# Shaping a nanobody against a YhbY-family protein

The starting design is a 122-residue nanobody with no reliably predicted position on its target, a putative RNA-binding protein of the YhbY family from Parascardovia denticolens. All structures and binding effects here come from evaluating computer models, not from measurement.

Target: MARPLTKTQLKTLKTMAMPLKPLLIIGKNNVTDAVVKQAFGLLAQKELIKIQVLADTSEVTVKEAAEDLAGQLGATVVSAMGNRAVLFKRSSRKDIEHIKLGA

Starting design: QVQLVESGGGLVQAGGSLRLSCAASGLTFSSYIMGWFRQAPGKEREFVAAIPRYGVTYYADSVKGRFTISRDNSKNTQYLQMNSLKPEDTAVYYCAAGTSGRLRRPKYVAYWGQGTQVTVSS

Predicted starting complex, target first:
């Protein structure tokens, strides 16, 4: 389903993401193919992940990196602030517990 | 050298359908985000659709629900199925390829095709 998330659903995801640890680091080489492949697997398993962008070594802002990565993965940027961003993508896997967003 | 070659354009009556193809060569196709832009006479080139390597396709609001983008990596080809065509869909359609997920913006397109004309008559 290519249905956009509502503002309420985004707020729920943002709250759920607050305690998450970054699982993915974006450094000097920005959004590489390796980063995209790793994020793909993480989103398929977890649906909601936090990433960290090393601002000192990256040529892009955290927002630019998050938008780039999300665009490559078909994911939603839930938040992008400071040096961290949160991405969401509904997984089609049946063997995981899917995040419940309600209406 | 990279080449993107569009085909499938033509004249169609409103309500009809067309399927565009874009065959790519000279690049590692599976590593690219593929997309379509269009340009009507006297207007800026505008985003139509994109298909990421791993993810859900995305569309301009004006075509959502009517157009479907797809890709076949084994044939180095992407497709745009255009249904329920309207006169306002008349434009030159360009195949686009890039490595940035910000492909909605023309400046992030690395390679363009030559374009194929689509004309929708009332």
């Amino acid at each position: 389903m290519a249905r956009p998330l509502t503002k309420t659903q985004l707020k729920t995801l943002k709250t759920m993401a607050m305690p998450l640890k970054p699982l993915l680091i974006i450094g000097k080489n920005n959004v590489t193919d390796a980063v995209v492949k790793q994020a793909f697997g993480l989103l398929a398993q977890k649906e909601l992940i936090k990433i960290q962008v090393l601002a000192d070594t990256s040529e892009v802002t955290v927002k630019e990196a998050a938008e780039d990565l999300a665009g490559q993965l078909g994911a939603t940027v839930v938040s992008a602030m400071g040096n961290r961003a949160v991405l969401f993508k509904r997984s089609s896997r049946k063997d995981i517990e899917h995040i419940k967003l309600g209406a | 050298q990279v080449q993107l070659v569009e085909s499938g354009g033509g004249l169609v009556q409103a309500g009809g359908s067309l399927r565009l193809s874009c065959a790519a060569s000279g690049l590692t196709f599976s590593s690219y985000i593929m997309g379509w832009f269009r340009q009507a006479p006297g207007k800026e080139r505008e985003f139509v659709a994109a298909i990421p390597r791993y993810g859900v396709t995305y569309y301009a609001d004006s075509v959502k629900g009517r157009f479907t983008i797809s890709r076949d990596n084994s044939k180095n080809t992407q497709y745009l199925q255009m249904n329920s065509l309207k006169p306002e869909d008349t434009a030159v359609y360009y195949c686009a390829a890039g490595t940035s997920g910000r492909l909605r913006r023309p400046k992030y397109v690395a390679y363009w095709g030559q374009g194929t004309q689509v004309t929708v008559s009332s």

Numbering is sequential along each chain rather than following an antibody scheme. Residues are the binder's unless marked as the target's. Each variant is compared with the working design, the best so far.

## S100A

Does S100A weaken the interaction between binder and target?

Result: Yes, the predicted interaction weakens. This CDR3 mutation removes a hydroxyl, but neither version docks convincingly, so contacts cannot explain the loss. The starting design stays.

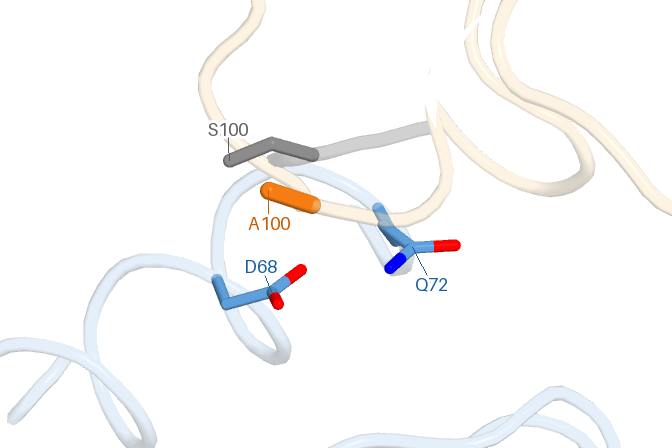
S100A near target D68 and Q72, with the old side chain gray, the new one orange and target residues blue. Throughout, dashed lines are the polar contacts of just the one model drawn; the discussion ignores those that don't recur across predictions.

## I33L + Y54S + G101N

Is binding enhanced by I33L + Y54S + G101N?

Result: No, predicted binding is diminished. One residue changes in each CDR, and the binder still has no settled position to interpret. All three are discarded.

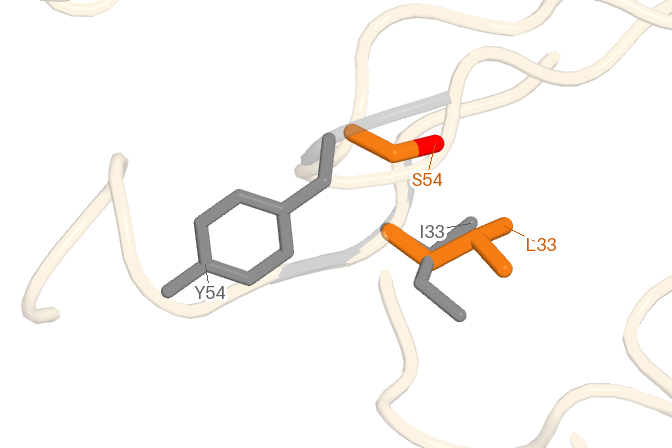
Y54S and I33L, with the old binder laid onto the new pose and no target residue close enough to draw.

## Y54L + R104Y

Is binding better after Y54L + R104Y, or not?

Result: Better, the prediction says, and a definite pose emerges. L54 in CDR2 rests against target F40, a natural hydrophobic pairing, while Y104 in CDR3 only grazes target E67. Their contributions cannot be separated, and both enter the working design.

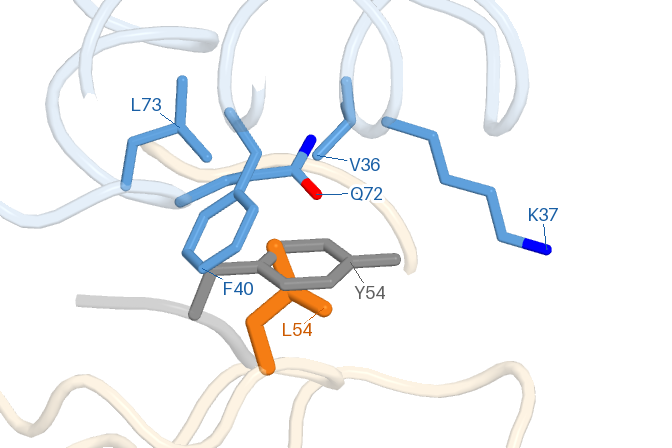
Y54L beside target V36, K37 and F40.

## G101S + Y104R

Is binding impaired by G101S + Y104R?

Result: Yes, severely in the model, and the pose is lost. The backbone of G101 had been hydrogen-bonding to target D68, an approach that a side chain might obstruct. Restoring arginine at 104 could equally be responsible. Neither is kept.

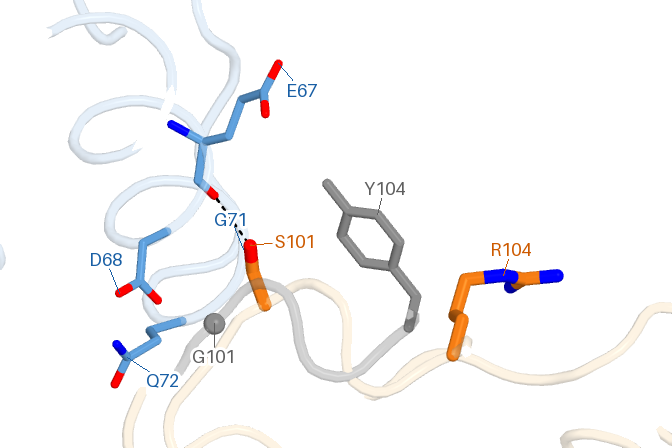
G101S and Y104R near target E67, D68 and Q72.

## L54I + R102K

Following L54I + R102K, how does the binder compare with the working design?

Result: It is predicted to bind far worse, with no dependable pose. R102 had lain along target E64, E67 and D68, forming salt bridges with both glutamates. Lysine keeps the charge but lacks arginine's broad hydrogen-bonding tip, and isoleucine's branching may fit target F40 less well. Both are rejected.

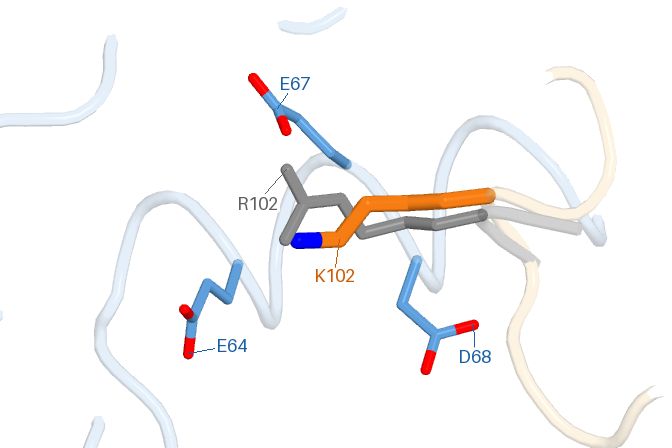
R102K beside target E64, E67 and D68.

## I33V + L54F

Does I33V + L54F weaken the interaction?

Result: Yes, the computed interaction is weaker, and the docking becomes uncertain. I33 in CDR1 had touched target Q72, and L54 target F40. Both replacements are hydrophobic, so that property alone seems insufficient. The pair is dropped.

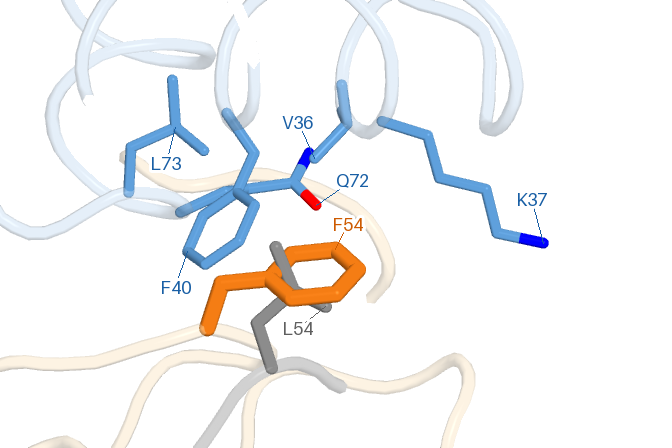
L54F near target F40, Q72 and L73.

## P52A + L54Y + Y58Q

Is binding enhanced by P52A + L54Y + Y58Q?

Result: Yes, predicted binding is enhanced. Within CDR2, the restored Y54 reaches target L73 as well as F40, plausibly covering more hydrophobic surface. A52 retains proline's contact with target Q72, which V56 now also meets. Q58 brushes target G71, where tyrosine had no lasting contact. All three carry forward and share the credit.

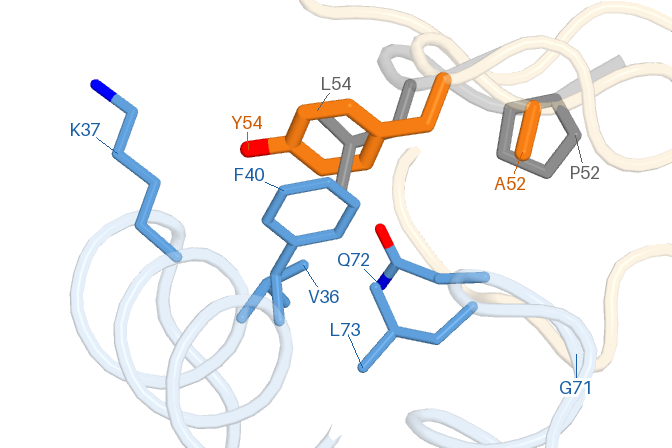
L54Y and P52A near target F40, Q72 and L73.

## Y59H + Y104T

Is binding better after Y59H + Y104T, or not?

Result: Not better; it is predicted to be worse. Position 59 in CDR2 holds no persistent target contact either way. T104 gives up tyrosine's light touch on target E67, and V56 slips off target Q72, suggesting an indirect shift in the fit. The working design stands.

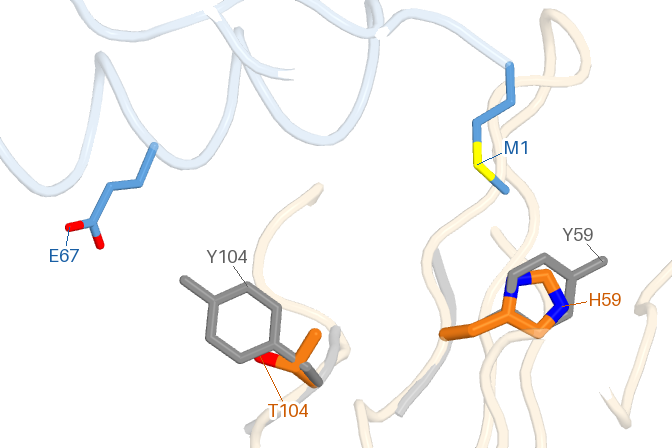
Y104T and Y59H with target M1 and E67.

## G101L + R102G + Y104H

Is binding impaired by G101L + R102G + Y104H?

Result: Yes, heavily by the prediction, and no clear pose survives. Leucine adds bulk where the backbone met target D68, glycine removes the salt bridges to target E64 and E67, and histidine replaces the peripheral tyrosine. Any of these could contribute, and none is retained.

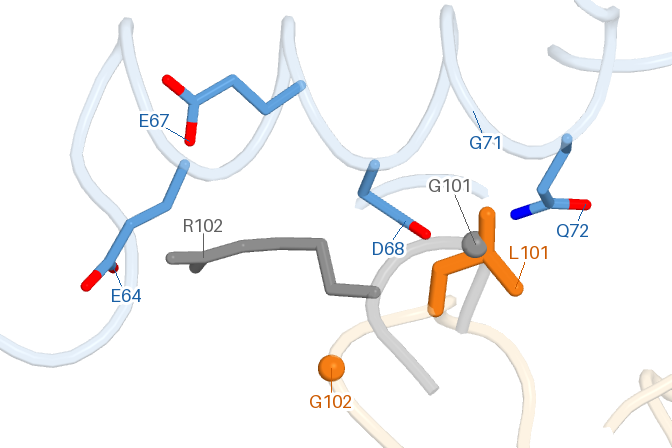
G101L and R102G near target E64, E67 and D68.

## I33Y + Y104R

Following I33Y + Y104R, how does the binder compare with the working design?

Result: Its modelled binding is much worse, without a trustworthy pose. Tyrosine may be too large for the spot where I33 meets target Q72, though arginine at 104 has now featured in two steep losses. Both are set aside.

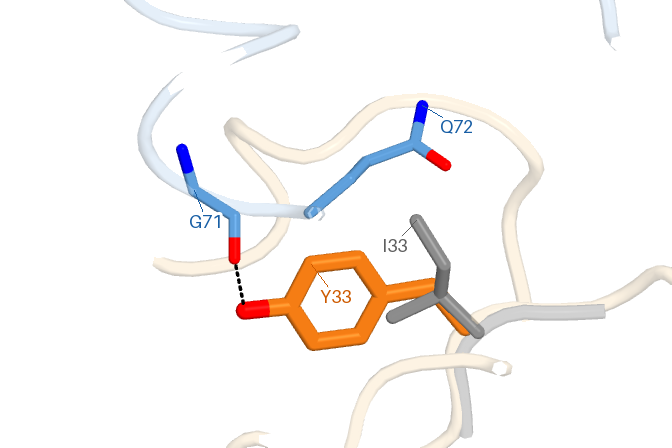
I33Y beside target G71 and Q72.

## R53V + R102Y

Does R53V + R102Y weaken the interaction?

Result: Yes, the predicted interaction weakens sharply, and the binder loses its place. R53 in CDR2 had paired with target D33, and R102 with target E64 and E67. Neutral replacements cannot form these salt bridges, a likely cause of the decline. Both arginines stay.

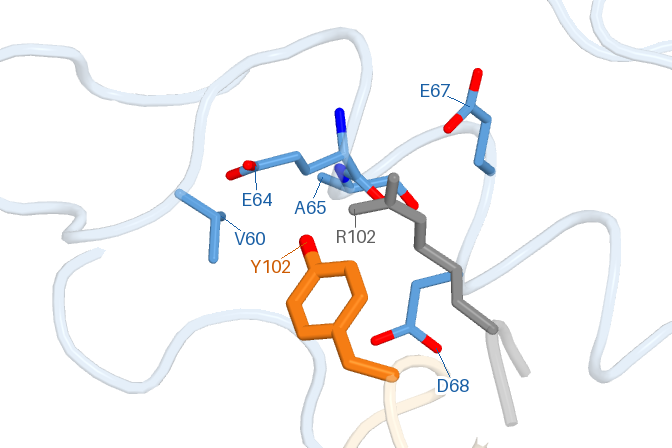
R102Y beside target E64, E67 and D68.

## I33V

Is binding enhanced by I33V alone?

Result: Yes, computed binding is enhanced. Valine, one carbon smaller, still contacts target Q72. R53 gains contact with target V36 while R102 leaves target E64, so the binder may be settling differently. The earlier loss with I33V + L54F therefore probably reflects phenylalanine or the different CDR2 background. V33 joins the working design.

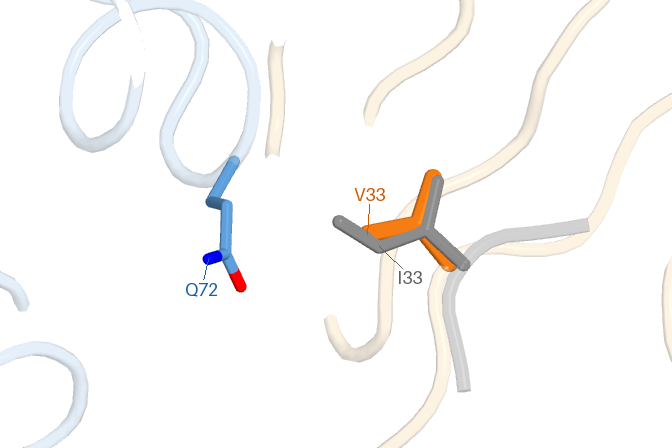
I33V beside target Q72.

## V56W + R102H

Is binding better after V56W + R102H, or not?

Result: No, it is expected to be worse. W56 keeps target L73 and G74 and reaches target M1 and A2, but loses target Q72. H102 still lies against target E67 and D68 and hydrogen-bonds to the backbone of target E64. Being mostly neutral, however, it forfeits the salt bridge to target E67, which may outweigh the new contacts. Neither is adopted.

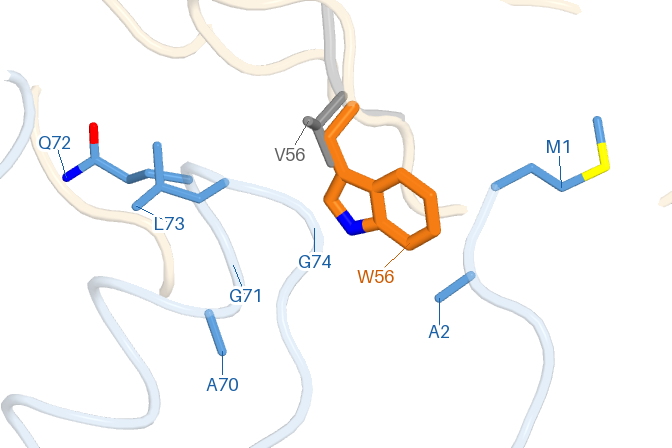
V56W near target M1, A2, L73 and G74.

## R53S + Y54R

Is binding impaired by R53S + Y54R?

Result: Yes, greatly in the model, leaving no reliable pose. R53 had supplied a salt bridge to target D33, packing against target V36 and a hydrogen bond to target Q72. Serine is probably too short for these jobs, and arginine at 54 brings charge to hydrophobic target F40 and L73. The pair is discarded.

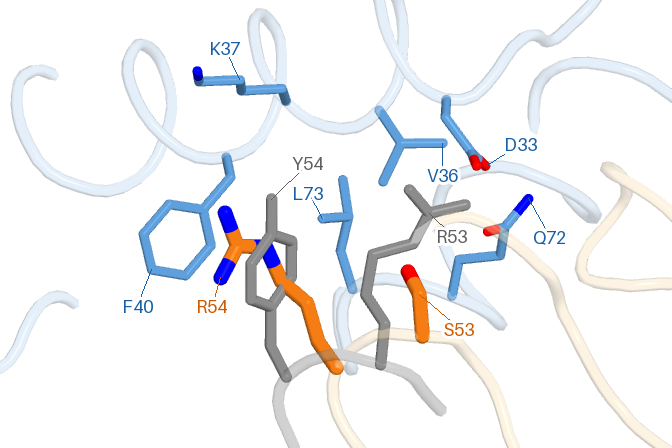
Y54R and R53S near target D33, V36, F40 and L73.

## S31T + S100D

Following S31T + S100D, how does the binder compare with the working design?

Result: It is predicted to bind better. T31 in CDR1 skims target D33, as serine did. S100 had only grazed target D68 and Q72, whereas D100 presses against target D68 despite their like charges. R102 regains target E64 but leaves target D68, and V56 loses target Q72. These contacts do not readily explain the gain. Both mutations are kept.

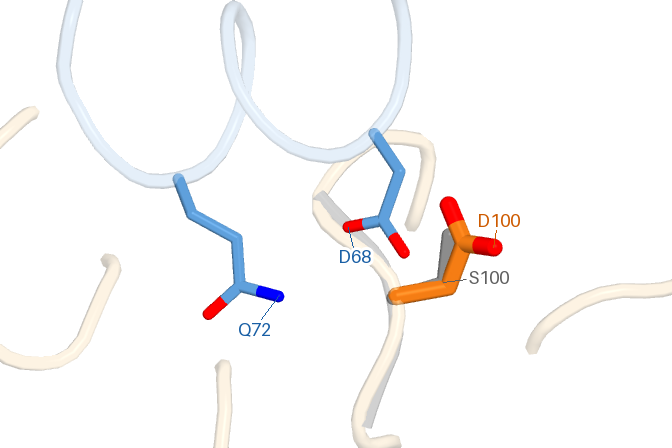
S100D beside target D68 and Q72.

## R53Y + Y54R + G101L

Does R53Y + Y54R + G101L weaken the interaction?

Result: Yes, the predicted interaction is far weaker, and the pose becomes undefined. Position 53 loses its charge partnership with target D33, position 54 its aromatic cover for target F40 and L73, and leucine may crowd the backbone bond to target D68. The blame cannot be divided, and all three are rejected.

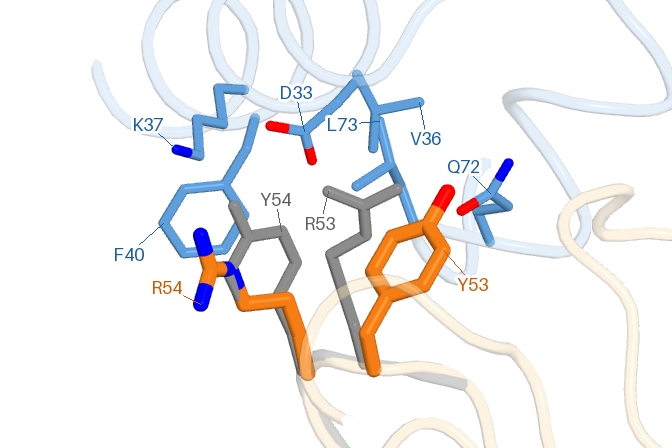
R53Y and Y54R near target D33, F40 and L73, with the variant laid onto the earlier design's pose.

## The final design

The best design overall carries S31T + I33V + P52A + Y58Q + S100D + R104Y, with position 54 back at tyrosine. It is predicted to bind far better than the start, through a confidently modelled interface.

Final design: QVQLVESGGGLVQAGGSLRLSCAASGLTFSTYVMGWFRQAPGKEREFVAAIARYGVTQYADSVKGRFTISRDNSKNTQYLQMNSLKPEDTAVYYCAAGTDGRLYRPKYVAYWGQGTQVTVSS

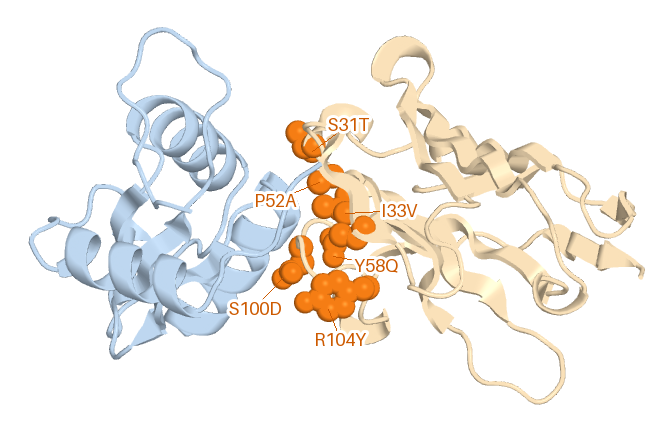
The final complex, with the target pale blue, the binder pale orange and side chains that differ from the start as orange spheres.

## What this target wants

On this largely helical site, the predictions favor an arginine at each of two acidic spots: R53 for target D33, and R102 for target E64 and E67. Between them, target Q72 is a hub, meeting compact V33 and A52 and hydrogen-bonding with R53 and the backbone of T99.

The modelled interface also favors hydrophobic cover, with Y54 on target F40 and L73, and V56 on target L73 and G74. Leucine can serve at 54 too. Glycine is favored at 101, where the backbone bonds to target D68, and the neighboring D100 is tolerated despite its charge. Tyrosine is preferred at 104, although it makes little contact.

The predictions argue against replacing either key arginine, adding a side chain at 101, enlarging position 33, or placing arginine at 54 or 104. Each of these occurs only alongside other mutations, so these warnings remain inferences.